Client: Which surface does this 90-residue minibinder cover on its target, a TlpA family protein disulfide reductase from Sphingomonadales?

Target: MLASPVLAKPPKVGQPAPPFSAKLLDGTKISSADLAGKVVIINFWATWCAPCREEMPLLGTWMKVNGPNGLMIIAVTQEMGLPLAKLKKVTDPIGLPISNSFRGNYADLGGVPTNYVIDRGGVLRYAKAGAFTIEQLNALLLPLLNTPAPASAMSPATAP

Starting binder: MALLKKEIRALKSENYKNPEFYKDAMEFLRELAEKLERGASSSELSALAKKYSGKDLLFKFFVLIFIVGVNGFTREQRRELARFIRRFLR

Predicted structure:
């Protein structure tokens, strides 16, 4: 705020995740508030990034299997001027919510892919560049998905 | 479990439309059933997925649905899936 350019502090693992909003390719708007109580992955990727494209089937599969269990994954690209048809050709087989309009204090962490993982209580649990392996996702997501949402995350106005 | 069984049942239409996919899927399912019956570790199941990492995207999704899907299964659920696969392979 005080200097130009002003660089917000990077989000810190173990702290509340910064608020965000995203507009999906289909026009749907999603905010961090809409996702309260869910485990959330924000994935930064690009169509030219081979490791990104290699990890996306794994992420899409996790979303398909665990979406009903409270997992949400949003794949964010910051590519400008890319024809929608070209983008959809890459993304339609994957089955992830895709956004090209993301706002929040999140950045790639030295490249793509970059993944942020937020637990059901809204706490950031992972923030790293590099593609996930199957083993990394098992170790990270299964415990997070098996932990119930805190009452405050599910009903902040009516907490017991 | 219901998702995985649904994917297996769907293979009948894949046999007609894509015989190479069907052949690869049958081989993968045979290997998966064997590993589930033997109580294979998560590491062994991940290695099975990596064996097919060179296949096209559609087949990789098929494999990954099973590998990811069984991660949360108990040993009994893994045996149930293996029995279902064995019946399908007949």
């Amino acid at each position: 705020m005080l200097a130009s350019p002003v660089l917000a502090k990077p989000p810190k693992v173990g702290q509340p995740a910064p608020p965000f909003s995203a507009k999906l390719l289909d026009g749907t708007k999603i905010s961090s508030a809409d996702l309260a109580g869910k485990v959330v992955i924000i994935n930064f990727w690009a169509t030219w990034c081979a490791p990104c494209r290699e990890e996306m089937p794994l992420l899409g599969t996790w979303m398909k299997v665990n979406g009903p269990n409270g997992l949400m994954i949003i794949a964010v690209t910051q590519e400008m001027g890319l024809p929608l048809a070209k983008l959809k050709k890459v993304t339609d087989p994957i089955g992830l919510p895709i956004s090209n309009s993301f706002r929040g204090n999140y950045a790639d962490l030295g490249g793509v892919p970059t993944n942020y993982v937020i637990d059901r209580g809204g706490v950031l649990r992972y923030a790293k560049a590099g593609a996930f392996t199957i083993e990394q996702l098992n170790a990270l997501l299964l415990p997070l998905l098996n932990t119930p949402a805190p009452a405050s995350a599910m009903s902040p106005a009516t907490a017991p | 479990m219901a998702l995985l069984k649904k994917e297996i049942r769907a293979l009948k239409s894949e046999n007609y439309k894509n015989p190479e996919f069907y052949k690869d899927a049958m081989e993968f399912l045979r290997e998966l059933a064997e590993k589930l019956e033997r109580g294979a570790s998560s590491s062994e199941l991940s290695a099975l997925a990596k064996k097919y990492s060179g296949k096209d995207l559609l087949f990789k999704f098929f494999v990954l649905i099973f590998i990811v899907g069984v991660n949360g299964f108990t040993r009994e659920q893994r045996r149930e899936l293996a029995r279902f696969i064995r019946r399908f392979l007949r």

Consultant: A helical patch with a largely nonpolar floor, including the target's P57, L58, T61, W62, V65 and I134, bordered by K64, E135 and N138. The binder's fourth helix lies across it. All structures and binding outcomes here are computed, with nothing measured.

Client: What do you expect from binder changes S46R and V68S? S46 grazes the target's I134, E135 and N138, while V68 rests on T61, W62 and V65.

Consultant: Much weaker predicted binding, with no reliable pose. Arginine may crowd the edge, or serine may leave a nonpolar surface uncovered.

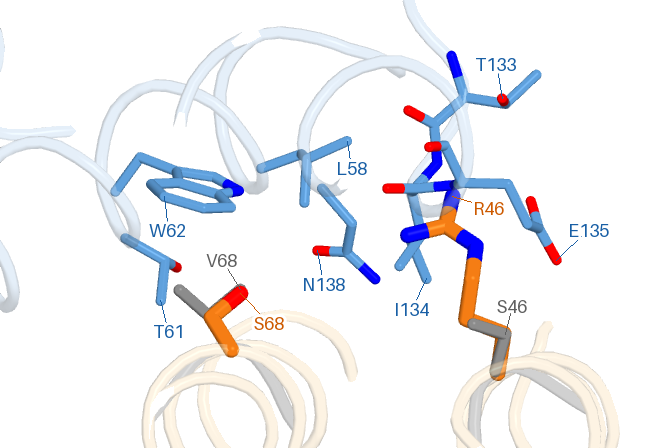
V68S and S46R overlaid on the earlier pose near target W62 and I134, with old side chains gray, new ones orange and target residues blue. Throughout, dashed lines are the polar contacts of just the one model drawn; the text follows the consensus of the predictions, so the two can differ.

Client: Where does E7Y with F61Q stand? E7 forms a salt bridge with target K64, and F61 covers P57, G60, P93 and I94.

Consultant: Far behind the starting design in the predictions, with no dependable placement. Losing either the charge pair or the nonpolar cover could explain it.

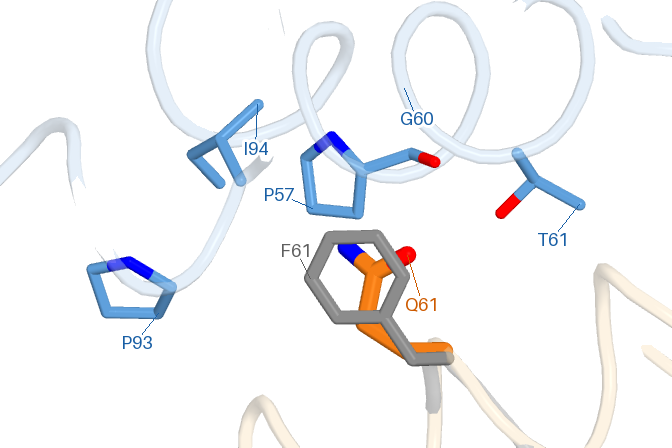
F61Q overlaid on the earlier pose beside target P57, P93 and I94.

Client: How do L3I and N71L alter the interaction? L3 touches target V65, while N71 hydrogen-bonds to N138 and leans on L142.

Consultant: The modelled interaction is diminished, and the pose is uncertain. Leucine cannot make asparagine's hydrogen bond, though L3I may contribute too.

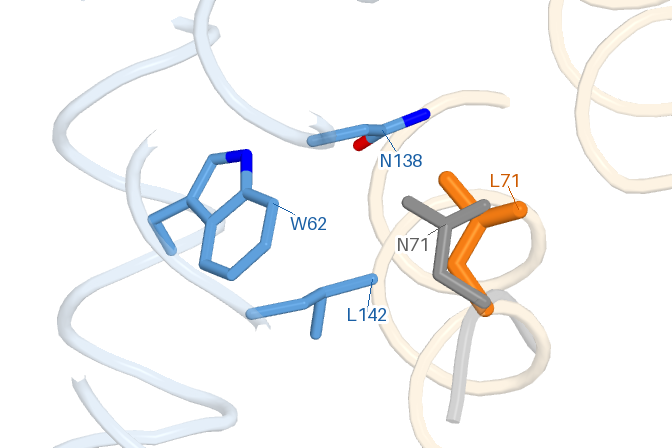
N71L beside target W62, N138 and L142.

Client: Do S42M and G72Q help, or are they a liability? Neither old residue has a steady target contact.

Consultant: They improve predicted binding, and this becomes the working design. M42 brushes target E135 and N138. Q72 reaches from a loop to lie against L142 and hydrogen-bond to N146, plausibly extending the interface, though neither change appears alone.

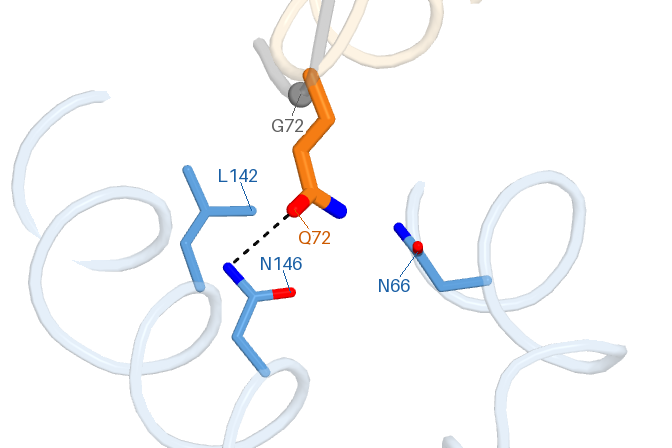
G72Q beside target N66, L142 and N146.

Client: How do I65T and Q77R affect the bound state? I65 sits against target T61 and K64, and Q77 has no lasting contact.

Consultant: It is predicted to be destabilised. T65 only skims T61, K64 and V65, and R77 makes no steady contact. The binder's F61 gains T61 and K64 but loses P93, so looser packing may be responsible.

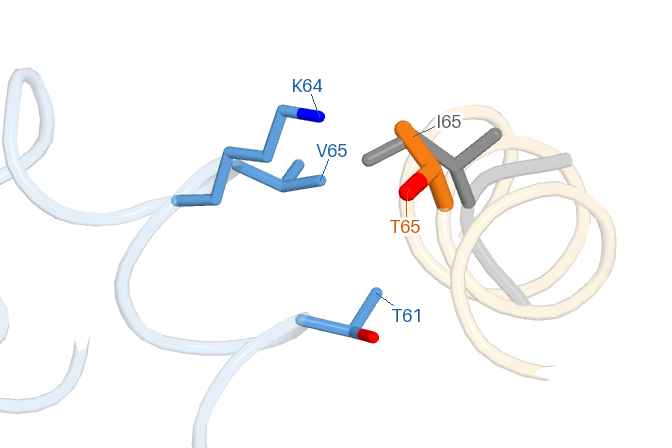
I65T beside target T61, K64 and V65.

Client: Which way do S13K and S46N shift affinity? S13 has no steady contact, while S46 now packs against target I134 and hydrogen-bonds to E135.

Consultant: Sharply downward in the predictions, with no trustworthy pose. Asparagine may fit poorly where a small hydroxyl sits, though K13 cannot be excluded.

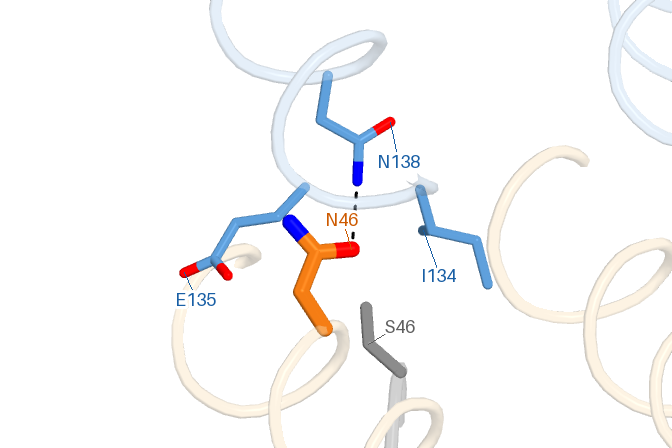
S46N beside target I134, E135 and N138.

Client: What is the expected outcome of L64Y with Q72Y? Binder L64 contacts target P57, L58 and T61, and Q72 engages L142 and N146.

Consultant: Likely greatly impaired. Y64 keeps its neighbours and adds I134, while Y72 keeps L142 but trades the N146 hydrogen bond for one to N66. The rings may fit awkwardly, but the contacts don't explain so large a drop.

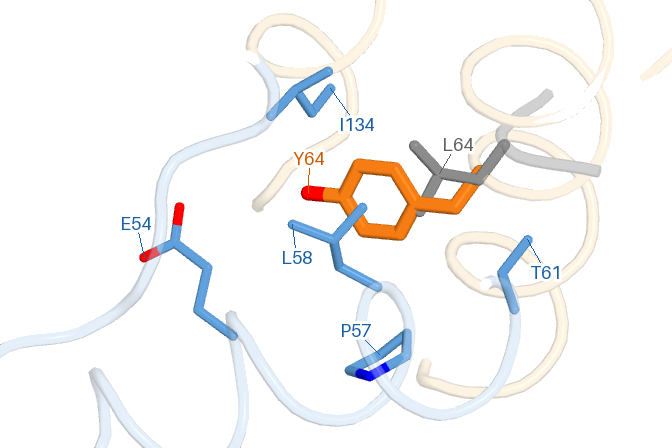
L64Y among target P57, L58, T61 and I134.

Client: Where does F61I with I65T stand? F61 covers target P57, G60, P93 and I94, and I65 meets T61 and K64.

Consultant: Ahead in predicted binding, so both changes join the working design. T65 packs against and hydrogen-bonds to K64. I61 only lightly touches P57, T61, K64, P93 and I94, and the binder's L57 loses I94. Since I65T fares worse alongside Q77R, its value may depend on its partner; perhaps a smaller neighbour lets threonine settle against K64.

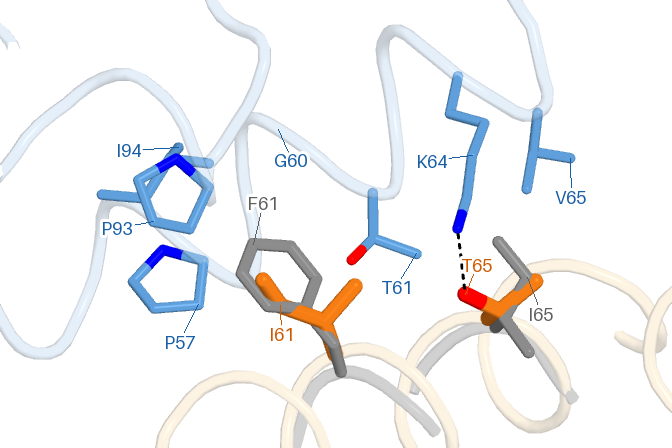
F61I and I65T beside target P57, T61, K64 and P93.

Client: What do L64T and N71D do to the interaction? L64 rests on target P57, L58, T61 and I134, and N71 on N138 and L142.

Consultant: They greatly diminish it in the model, leaving no convincing pose. Threonine offers less nonpolar surface, and aspartate replaces a hydrogen-bond donor with a negative charge. Either could matter.

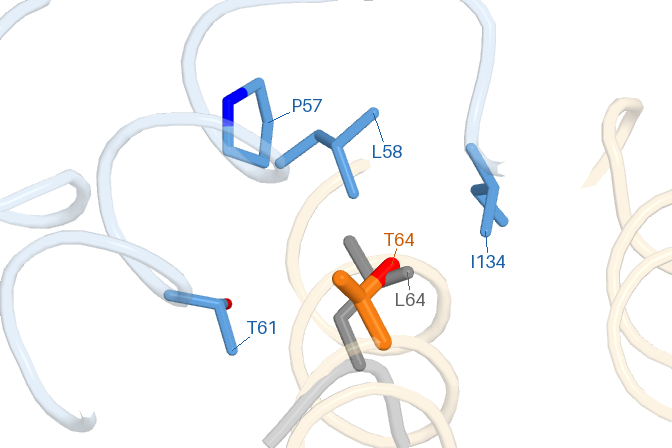
L64T beside target P57, L58, T61 and I134.

Client: Are S46H and N71F a help or a liability? S46 hydrogen-bonds to target E135, and N71 to N138.

Consultant: A severe predicted liability, with the placement unresolved. Both put rings where compact polar groups sit, possibly causing crowding and breaking those bonds.

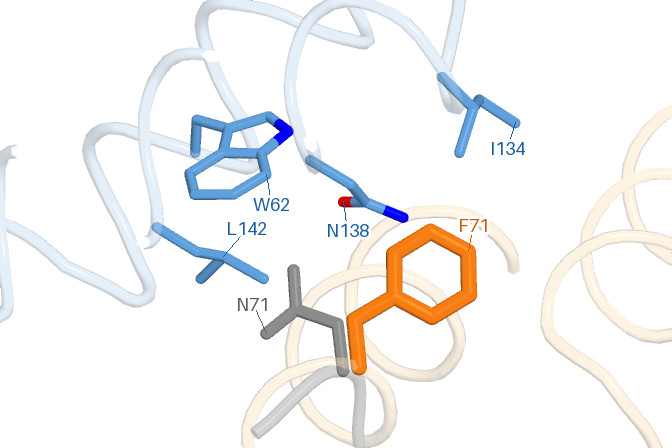
N71F overlaid on the earlier pose near target W62, N138 and L142.

Client: How would you characterise the bound state with S46N and L57F? S46 meets target I134 and E135, while binder L57 touches P57 and P93.

Consultant: Strongly destabilised, the model suggests. F57 adds I94 and L3 gains K64, but N46 keeps I134 without the E135 bond. N71 also loses L142, and Q72 its bond to N146. The binder may shift at the expense of its polar anchors.

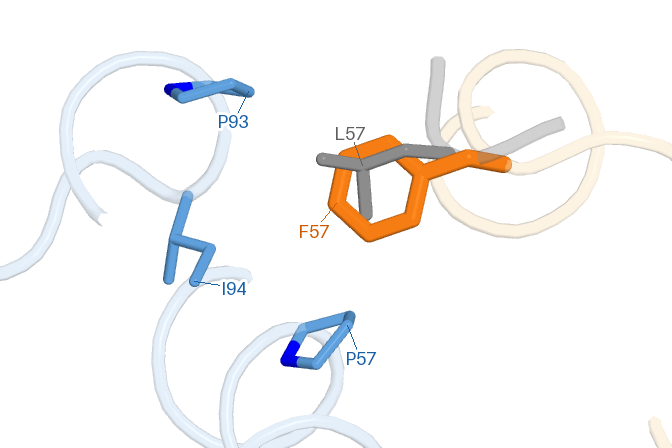
L57F beside target P57, P93 and I94.

Client: Which way does affinity move with L64I and N71D? L64 lies on the nonpolar floor, and N71 bonds to target N138.

Consultant: It likely drops steeply, and no reliable pose emerges. Isoleucine branches closer to the backbone and may fit differently, but N71D could account for the loss by itself.

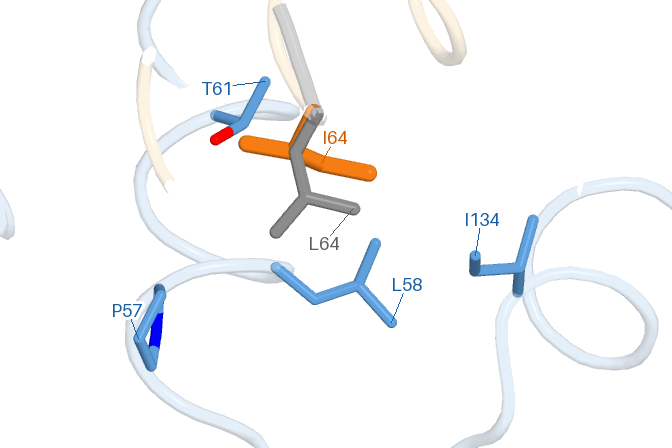
L64I overlaid on the earlier pose near target P57, L58, T61 and I134.

Client: What do you expect from A49G with Q72E? A49 grazes target I134, and Q72 contacts L142 and N146.

Consultant: Binding is likely much impaired. G49 has no steady contact, and E72 leaves both partners, merely brushing N66 and N69, although I61 gains packing on P57. Glycine may loosen the helix, and glutamate lacks glutamine's donor group.

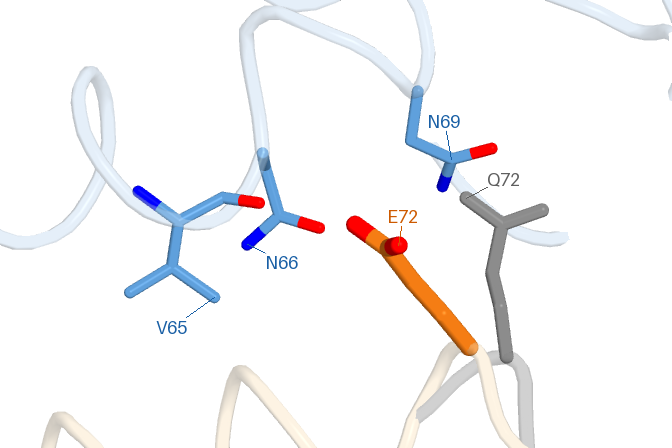
Q72E near target V65, N66 and N69, with the old binder overlaid on the new pose.

Client: Where does T65I with L81F stand? T65 hydrogen-bonds to target K64, and L81 has no steady contact.

Consultant: Far behind the working design in the predictions, without a credible pose. Isoleucine forfeits the bond, but earlier designs accommodate it, so the neighbouring I61 or the bulkier F81 may matter.

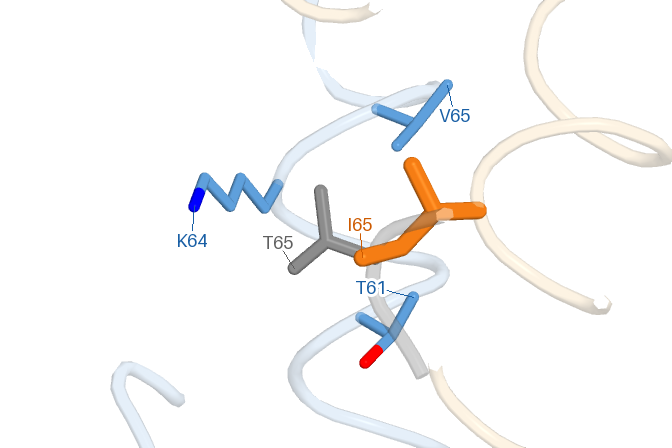
T65I beside target T61, K64 and V65.

Client: How do A49Q and N71D alter the interaction? A49 skims target I134, and N71 meets N138 and L142.

Consultant: It is predicted to be greatly diminished, with no settled pose. Every N71D variant behaves this way, which casts suspicion on aspartate, though it always has a partner change.

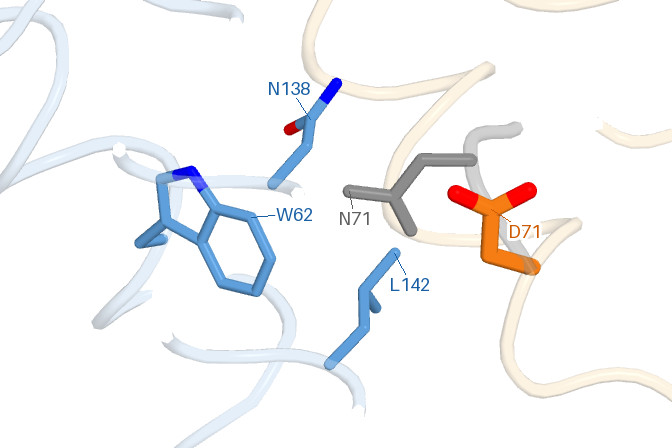
N71D beside target W62, N138 and L142.

Client: Do L3V and Q72H help or hurt? L3 touches target V65, and Q72 engages L142 and N146.

Consultant: They hurt predicted binding badly. V3 loses its contact, and T65 stops packing against K64. H72 keeps L142 but, like tyrosine, bonds to N66 instead of N146. Valine may be too short, and histidine may lack glutamine's flexible reach.

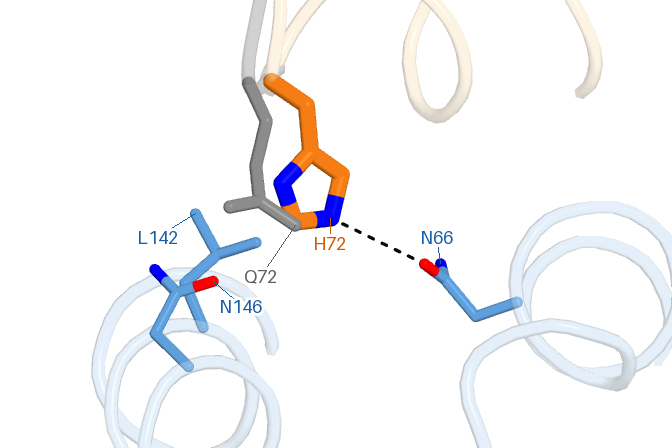
Q72H beside target N66, L142 and N146.

Client: Which design is best overall?

Consultant: The one carrying S42M, F61I, I65T and G72Q. Its predicted binding is far better than the starting design's, and its modelled interface is confident.

Its sequence: MALLKKEIRALKSENYKNPEFYKDAMEFLRELAEKLERGASMSELSALAKKYSGKDLLFKIFVLTFIVGVNQFTREQRRELARFIRRFLR

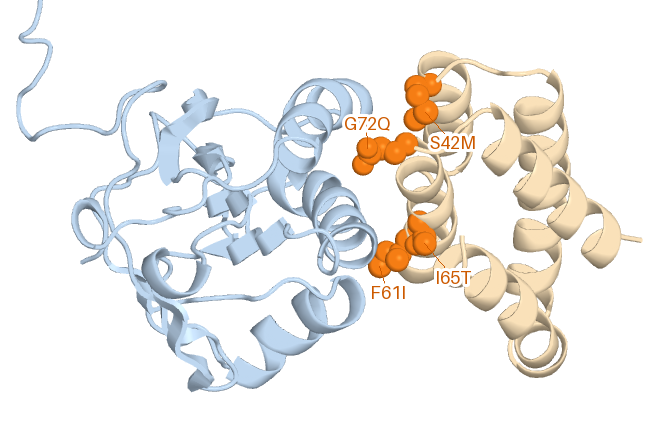
The whole final complex, with the target pale blue, the binder pale orange and side chains that differ from the start as orange spheres.

Client: What does this target want from a binder?

Consultant: The predictions favor aliphatic side chains on the floor: binder L57 on target P57 and P93, L64 on P57, L58, T61 and I134, V68 on W62 and V65, and L3 on V65. Around them, they favor well-fitted polar partners: E7 and T65, with I61 nearby, for target K64, a small S46 for E135, and neutral amides at N71 and Q72 for N138 and N146.

They disfavor larger residues at binder position 46, acids or rings at 71 and 72, and replacing L64. Because the changes come in pairs, each single-position preference remains an inference.